# Tuning a nanobody against a head decoration protein

The starting design is a nanobody that sits across several loops and short stretches of strand on its target, a head decoration protein.

Target sequence: MTVTAKPLIEGKLAENAQTTQYTATGVRTIIDKFTGNNSSGAPATLTINLVPSASAAGTSNQVVSKTLAAGETYTFPEVVGHVLAAGDFISTLAGTASAISIRSSGREIN

Starting nanobody: EVQLVESGGGLVQAGGSLRLSCAASGFTVRFNDMYWYRQAPGKEREWVAAISDDGTIYYADSVKGRFTISRDNSKNTVYLQMNSLKPEDTAVYYCNVNLIDFSGRSYSYWGQGTQVTVSS

Modelled complex:
Amino acid sequence: MTVTAKPLIEGKLAENAQTTQYTATGVRTIIDKFTGNNSSGAPATLTINLVPSASAAGTSNQVVSKTLAAGETYTFPEVVGHVLAAGDFISTLAGTASAISIRSSGREIN
Amino acid sequence: EVQLVESGGGLVQAGGSLRLSCAASGFTVRFNDMYWYRQAPGKEREWVAAISDDGTIYYADSVKGRFTISRDNSKNTVYLQMNSLKPEDTAVYYCNVNLIDFSGRSYSYWGQGTQVTVSS
Repeated sequence: MTVTAKPLIEGKLAENAQTTQYTATGVRTIIDKFTGNNSSGAPATLTINLVPSASAAGTSNQVVSKTLAAGETYTFPEVVGHVLAAGDFISTLAGTASAISIRSSGREIN
Repeated sequence: EVQLVESGGGLVQAGGSLRLSCAASGFTVRFNDMYWYRQAPGKEREWVAAISDDGTIYYADSVKGRFTISRDNSKNTVYLQMNSLKPEDTAVYYCNVNLIDFSGRSYSYWGQGTQVTVSS
């Protein structure tokens, strides 16, 4: 058994399209941190799905939809601590382009 | 077809009040975050107020305490009550929504705007 601590999502601006950010390829993953910051001048919404392998992101696997105020940083406790089985993935959708940066870290177990 | 139609703008003296309306069609206001923006001549469009789908309300610092956003779900309409108006509030006011299509992409929709002019 090998445990590797690593970024799951490198820092980036979340897309205004439903976008796969990380897939637990051949591993089991524990999400340790997920941070979002709204650097735009208006409130903006980020939706995060934890999606089972071979499924599409949708309402059945949405774990949070959060509106961040202008300048707000949020640490997404709704996501932290969840386990991704092999093939499961993190998917995000920002309501506003170029508003919210995201970053995530965790442990891959194989 | 998604449409947003603003109304209620006009000429008002400083210290006066106006109420803007944004009539929405092609989507349901109750289930979406709704935004008001404004754009003064020669300036970039700036955010003013928002009401999220869960009813949480946000204001820009420049309008807190003077403006009130609200919605009437039965009329599919969002309102902006503007009190204690200042010449700096002179702008075209726009209603905005971001909607997600069936492919998972968010698109921004804007009304035509309504002019608010505040004379000193």

Residues are numbered sequentially along each chain, not by an antibody scheme. All structures and binding effects here are computed, and it would take experiments to confirm them.

The nanobody covers two patches. At the first, its CDR1 residues D33 and Y35 hydrogen-bond to target T45 and the backbone of target P43, respectively. Framework W47 rests on target A42 and P43, while Y58 in CDR2 lies over target P43, T67 and A69. At the second, CDR3 runs alongside target N16 to Q18, forming backbone hydrogen bonds, and also reaches target L93, G95 and T96.

Each step applies one or two edits to the best design so far.

## Step 1: Y58R/N98L

Y58R in CDR2 and N98L in CDR3 together rank far worse than the start. The tyrosine covers three target residues and bonds to the backbone of target T67, while the asparagine bonds to target T96. Arginine replaces a ring with a flexible, charged chain, and leucine's side chain cannot hydrogen-bond. The variant has no reliable pose, so either edit could be responsible.

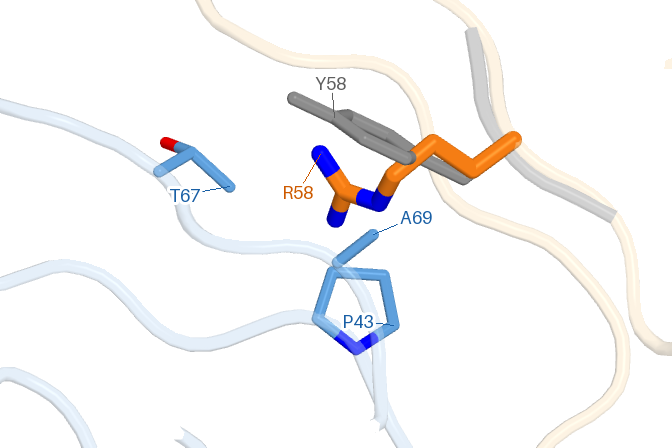
Y58R is laid onto the earlier design's pose, with the old side chain in gray, the new one in orange, and target P43, T67 and A69 in blue. The close-ups each come from a single predicted structure, whose polar contacts are dashed; the description keeps to bonds found in a majority of the models.

## Step 2: R105W

The CDR3 edit R105W underperforms the start in silico. Arginine leans on target A17, and tryptophan reaches target N16 as well. Covering more of this loop is evidently not enough, perhaps because the position suits a charged, water-friendly side chain.

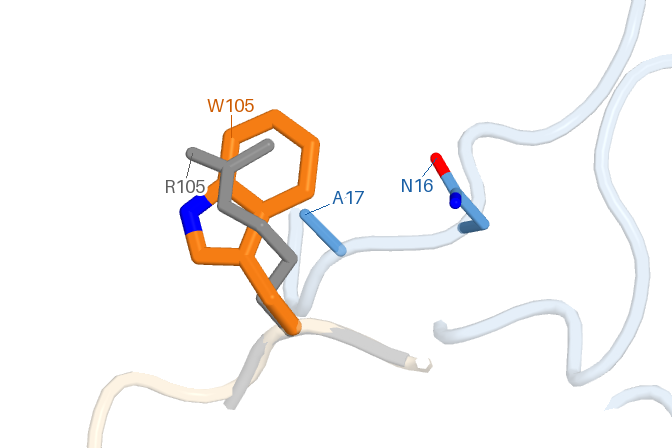
R105W is shown beside target N16 and A17.

## Step 3: R105N

With R105N, predicted affinity decreases. The shorter asparagine only grazes target N16 and A17, giving up arginine's packing against A17. Polarity alone does not seem to replace a long side chain here.

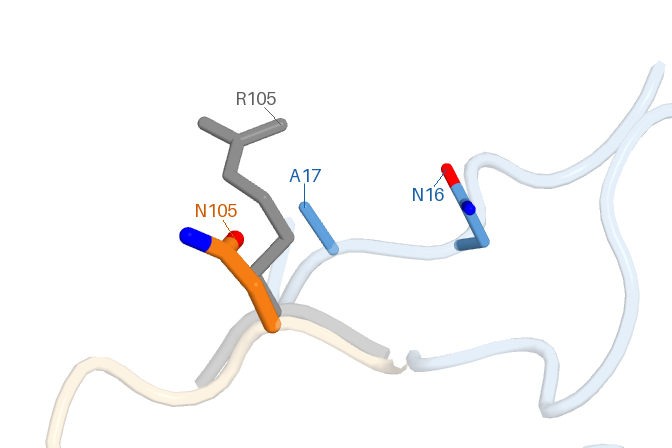
R105N is shown with target N16 and A17.

## Step 4: I100L

I100L, in CDR3, is predicted to destabilize the complex. Both isomers touch target L93, but they branch at different carbons. Elsewhere, binder A50 gains contact with target P43, and binder Y58 loses its bond to the backbone of target T67. A small change of shape may therefore shift how the whole nanobody sits.

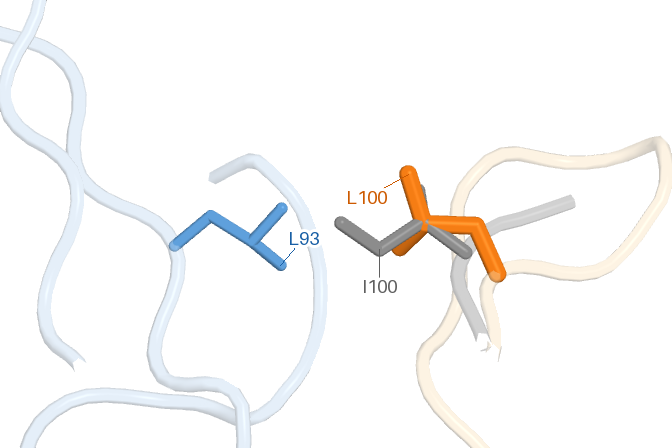
I100L is shown next to target L93.

## Step 5: I100V/S106N

The predicted effect of the CDR3 pair I100V/S106N is strongly negative. In the starting design, I100 meets target L93, and the small S106 fits against target N16 and G95, hydrogen-bonding to both. Valine shortens one side chain and asparagine enlarges the other, but without a dependable pose the cause stays open.

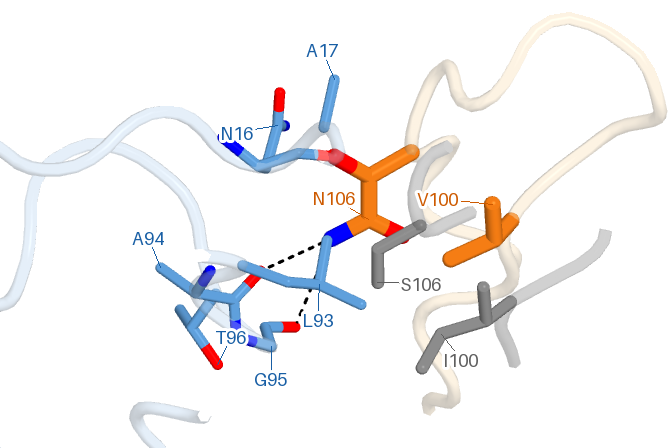
I100V and S106N are shown with target N16, A17 and L93 to T96.

## Step 6: Y35N/S52G

Combining Y35N in CDR1 with S52G in CDR2 ranks far worse, and the variant cannot be placed with confidence. Y35 both presses against target P43 and bonds to its backbone, whereas S52 only brushes target T67. Losing the tyrosine is the likelier cause, though the pair cannot establish that.

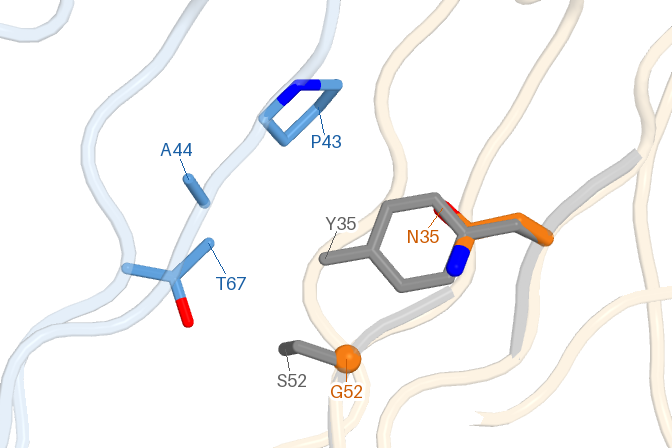
Y35N and S52G are laid onto the earlier design's pose near target P43, A44 and T67.

## Step 7: R105L

R105L ranks worse, so the start remains the best design so far. Leucine keeps the contact with target A17, meaning contacts alone do not explain the drop. Aromatic, polar and aliphatic replacements have now all underperformed. Each removes a positive charge, which hints that arginine offers more than packing.

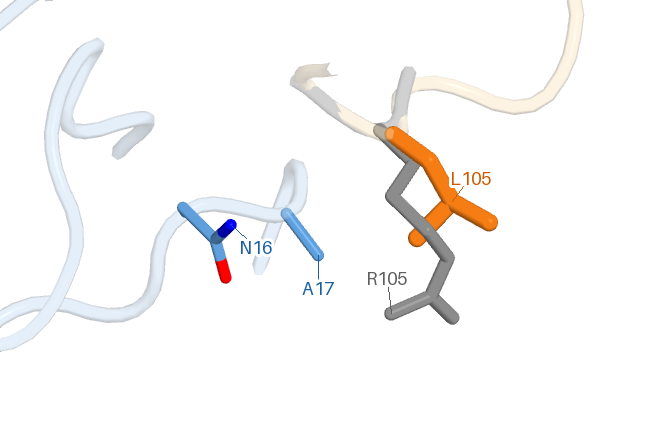
R105L is shown alongside target N16 and A17.

## Step 8: G104K

G104K, in CDR3, is predicted to stabilize the complex and is carried forward. Glycine offers only a backbone hydrogen bond to target Q18. Lysine keeps that bond, lays its long side chain against Q18, and reaches the backbone of target A57 for another hydrogen bond. These gains plausibly outweigh the loss of the bond between binder Y58 and target T67.

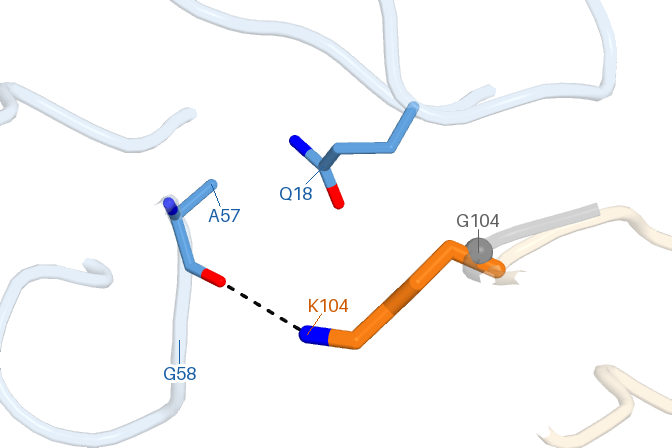
G104K is shown with target Q18, A57 and G58.

## Step 9: Y35N/Y58D

Predicted affinity decreases sharply when Y35N/Y58D is added to the K104 design. Both tyrosines lie against target P43, and aromatic rings are good partners for proline. Two short polar side chains probably leave that patch poorly covered, although no trustworthy pose emerges to confirm it.

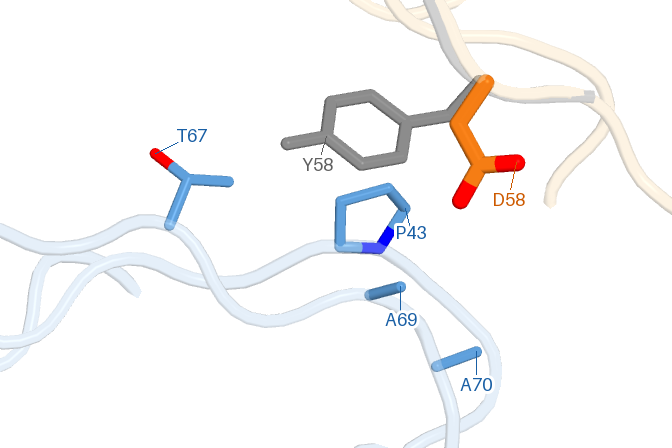
Y58D is laid onto the earlier design's pose beside target P43, T67, A69 and A70.

## Step 10: F31D/K104L

F31D/K104L ranks about the same as the best design so far and is not kept. Position 31, in CDR1, makes no lasting target contact with either side chain. Leucine at 104 retains the backbone bond and packing with target Q18 but loses the bond to target A57. Unless the two edits offset each other, this suggests that covering Q18 is lysine's more useful contribution.

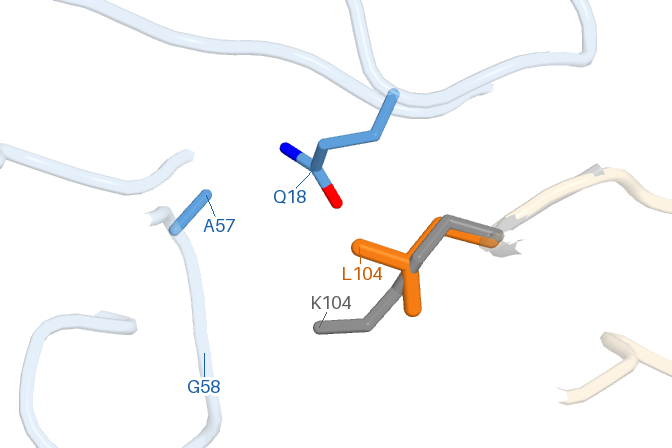
K104L is shown near target Q18, A57 and G58.

## Step 11: D53S/Y58F

The CDR2 pair D53S/Y58F outperforms the best design so far in silico, and both edits join G104K. Position 53 has no steady target contact before or after. Phenylalanine at 58 covers target P43, T67 and A69 just as tyrosine does, so the contacts leave the gain unexplained. Shedding a hydroxyl that no longer bonds to T67 may help, as might removing the negative charge at 53.

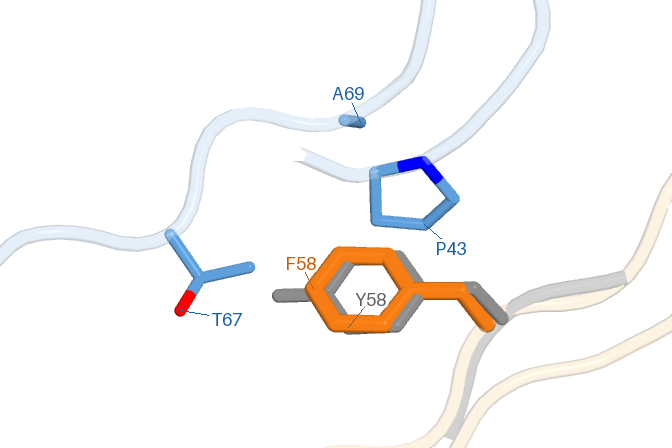
Y58F is shown with target P43, T67 and A69.

## Step 12: N98W/S106F

Predicted affinity increases with N98W/S106F, and both CDR3 edits are kept. Tryptophan trades asparagine's hydrogen bond to target T96 for packing against T96 and A97. Phenylalanine gives up serine's bond to the backbone of target G95 and spreads over L93, A94 and G95, while its own backbone still bonds to target N16. Binder I100 loses contact with target L93.

This largely nonpolar stretch seems to suit broad aromatic surfaces, though neither edit can be credited alone.

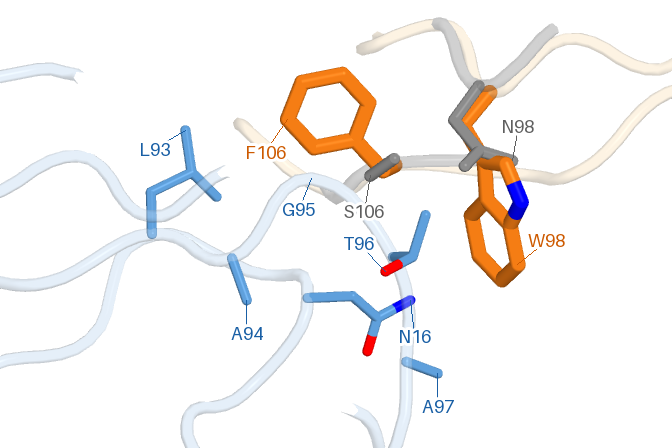
N98W and S106F are shown with target N16 and L93 to A97.

## Step 13: F106R

F106R is predicted to destabilize the complex severely. Arginine preserves the backbone bonds to target N16, still touches G95 and adds a bond to the backbone of A94, but it loses the packing against L93 and A94. Elsewhere, binder Y35 gains contact with target T96, and binder K104 loses its bond to target A57. A new hydrogen bond appears to be poor compensation for the ring's nonpolar cover.

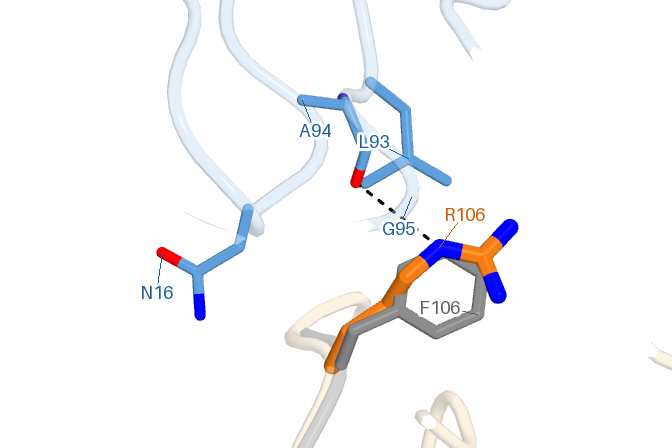
F106R is shown beside target N16, L93, A94 and G95.

## Step 14: S52P/W98M

S52P/W98M underperforms by a wide margin in silico. Proline in CDR2 makes fuller contact with target T67 than serine does. Methionine, however, only skims target G95 and T96, where tryptophan rests on T96 and A97. The lost packing is a plausible cause, but proline could also strain its loop.

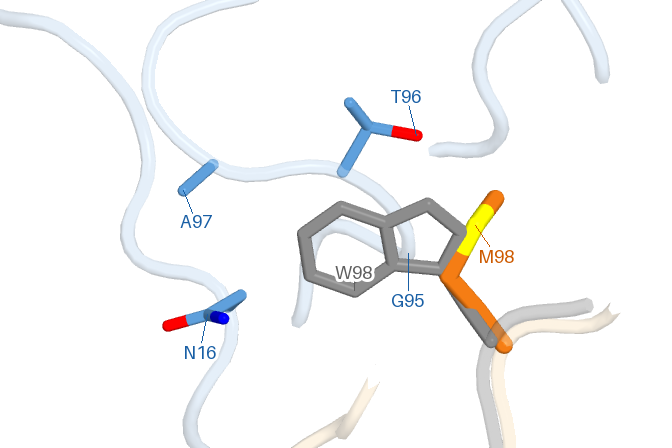
W98M is shown with target N16, G95, T96 and A97.

## Step 15: Y35F/R105A

Y35F/R105A has a strongly negative predicted effect and yields no reliable pose. Phenylalanine lacks the hydroxyl that Y35 uses to bond to the backbone of target P43. Alanine removes most of the side chain that leans on target A17. Since other replacements of R105 underperform alone, the drop cannot be pinned on the hydroxyl.

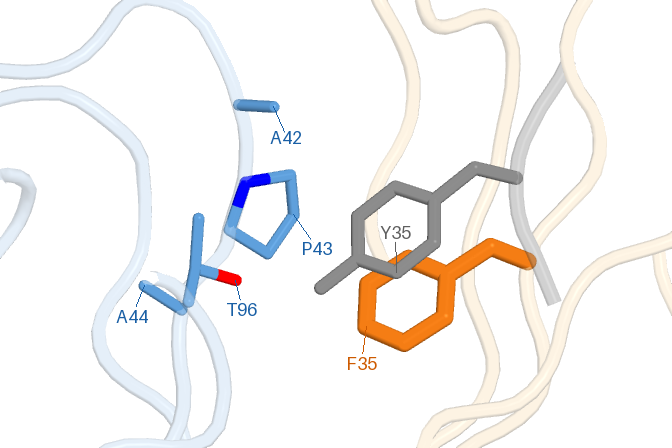
Y35F is shown near target A42, P43, A44 and T96.

## Step 16: F58Y

Restoring tyrosine with F58Y ranks far worse, so F58 stays. Both rings touch target P43, T67 and A69, and the contacts offer no explanation. One possibility is that the hydroxyl is partly shielded from water without finding a bonding partner. This single edit does isolate a preference for phenylalanine in the current design, which step 11 could not show.

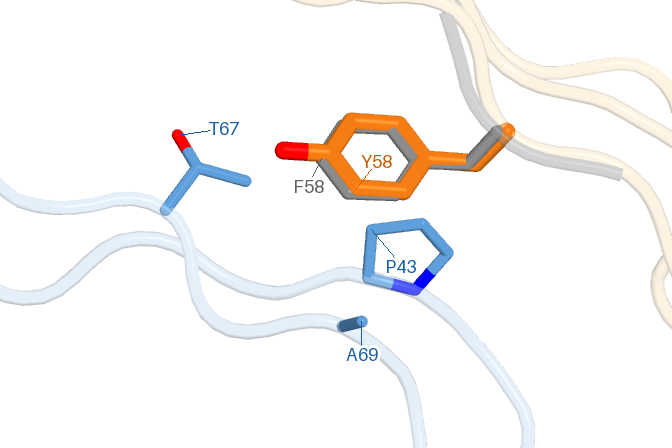
F58Y is shown alongside target P43, T67 and A69.

## The final design

The best design overall comes from step 12. It carries D53S/Y58F/N98W/G104K/S106F, ranks far better than the start, and has a confidently predicted interface.

Final nanobody: EVQLVESGGGLVQAGGSLRLSCAASGFTVRFNDMYWYRQAPGKEREWVAAISSDGTIFYADSVKGRFTISRDNSKNTVYLQMNSLKPEDTAVYYCNVWLIDFSKRFYSYWGQGTQVTVSS

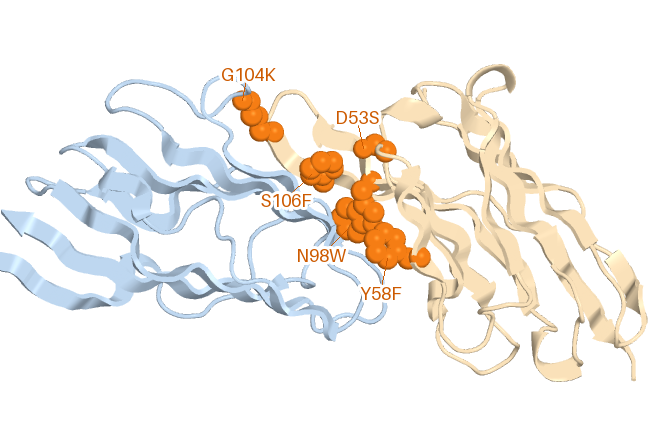
The final complex is shown with the target in pale blue, the binder in pale orange, and side chains that differ from the start as orange spheres.

## What this target wants from a binder

Around target P43, the predictions favor an aromatic cluster of binder Y35, W47 and F58, with A50 adding contact and D33 bonding to target T45. Position 58 does best with a ring that has no hydroxyl. Every variant lacking Y35 ranks far worse, though each carries a second edit, and D33, W47 and A50 are untested.

Along target L93 to A97, they favor the large aromatic pair W98 and F106 on the binder. Beside target N16 to Q18, they favor a CDR3 that keeps its backbone bonds at 104 and 106, with arginine at 105 and a side chain at 104 long enough to cover Q18, such as lysine or possibly leucine.

The predictions argue against replacing binder R105, putting leucine at 100 or arginine at 106, and swapping the interface rings for short polar or charged side chains. An extra contact or hydrogen bond does not by itself make a design rank better.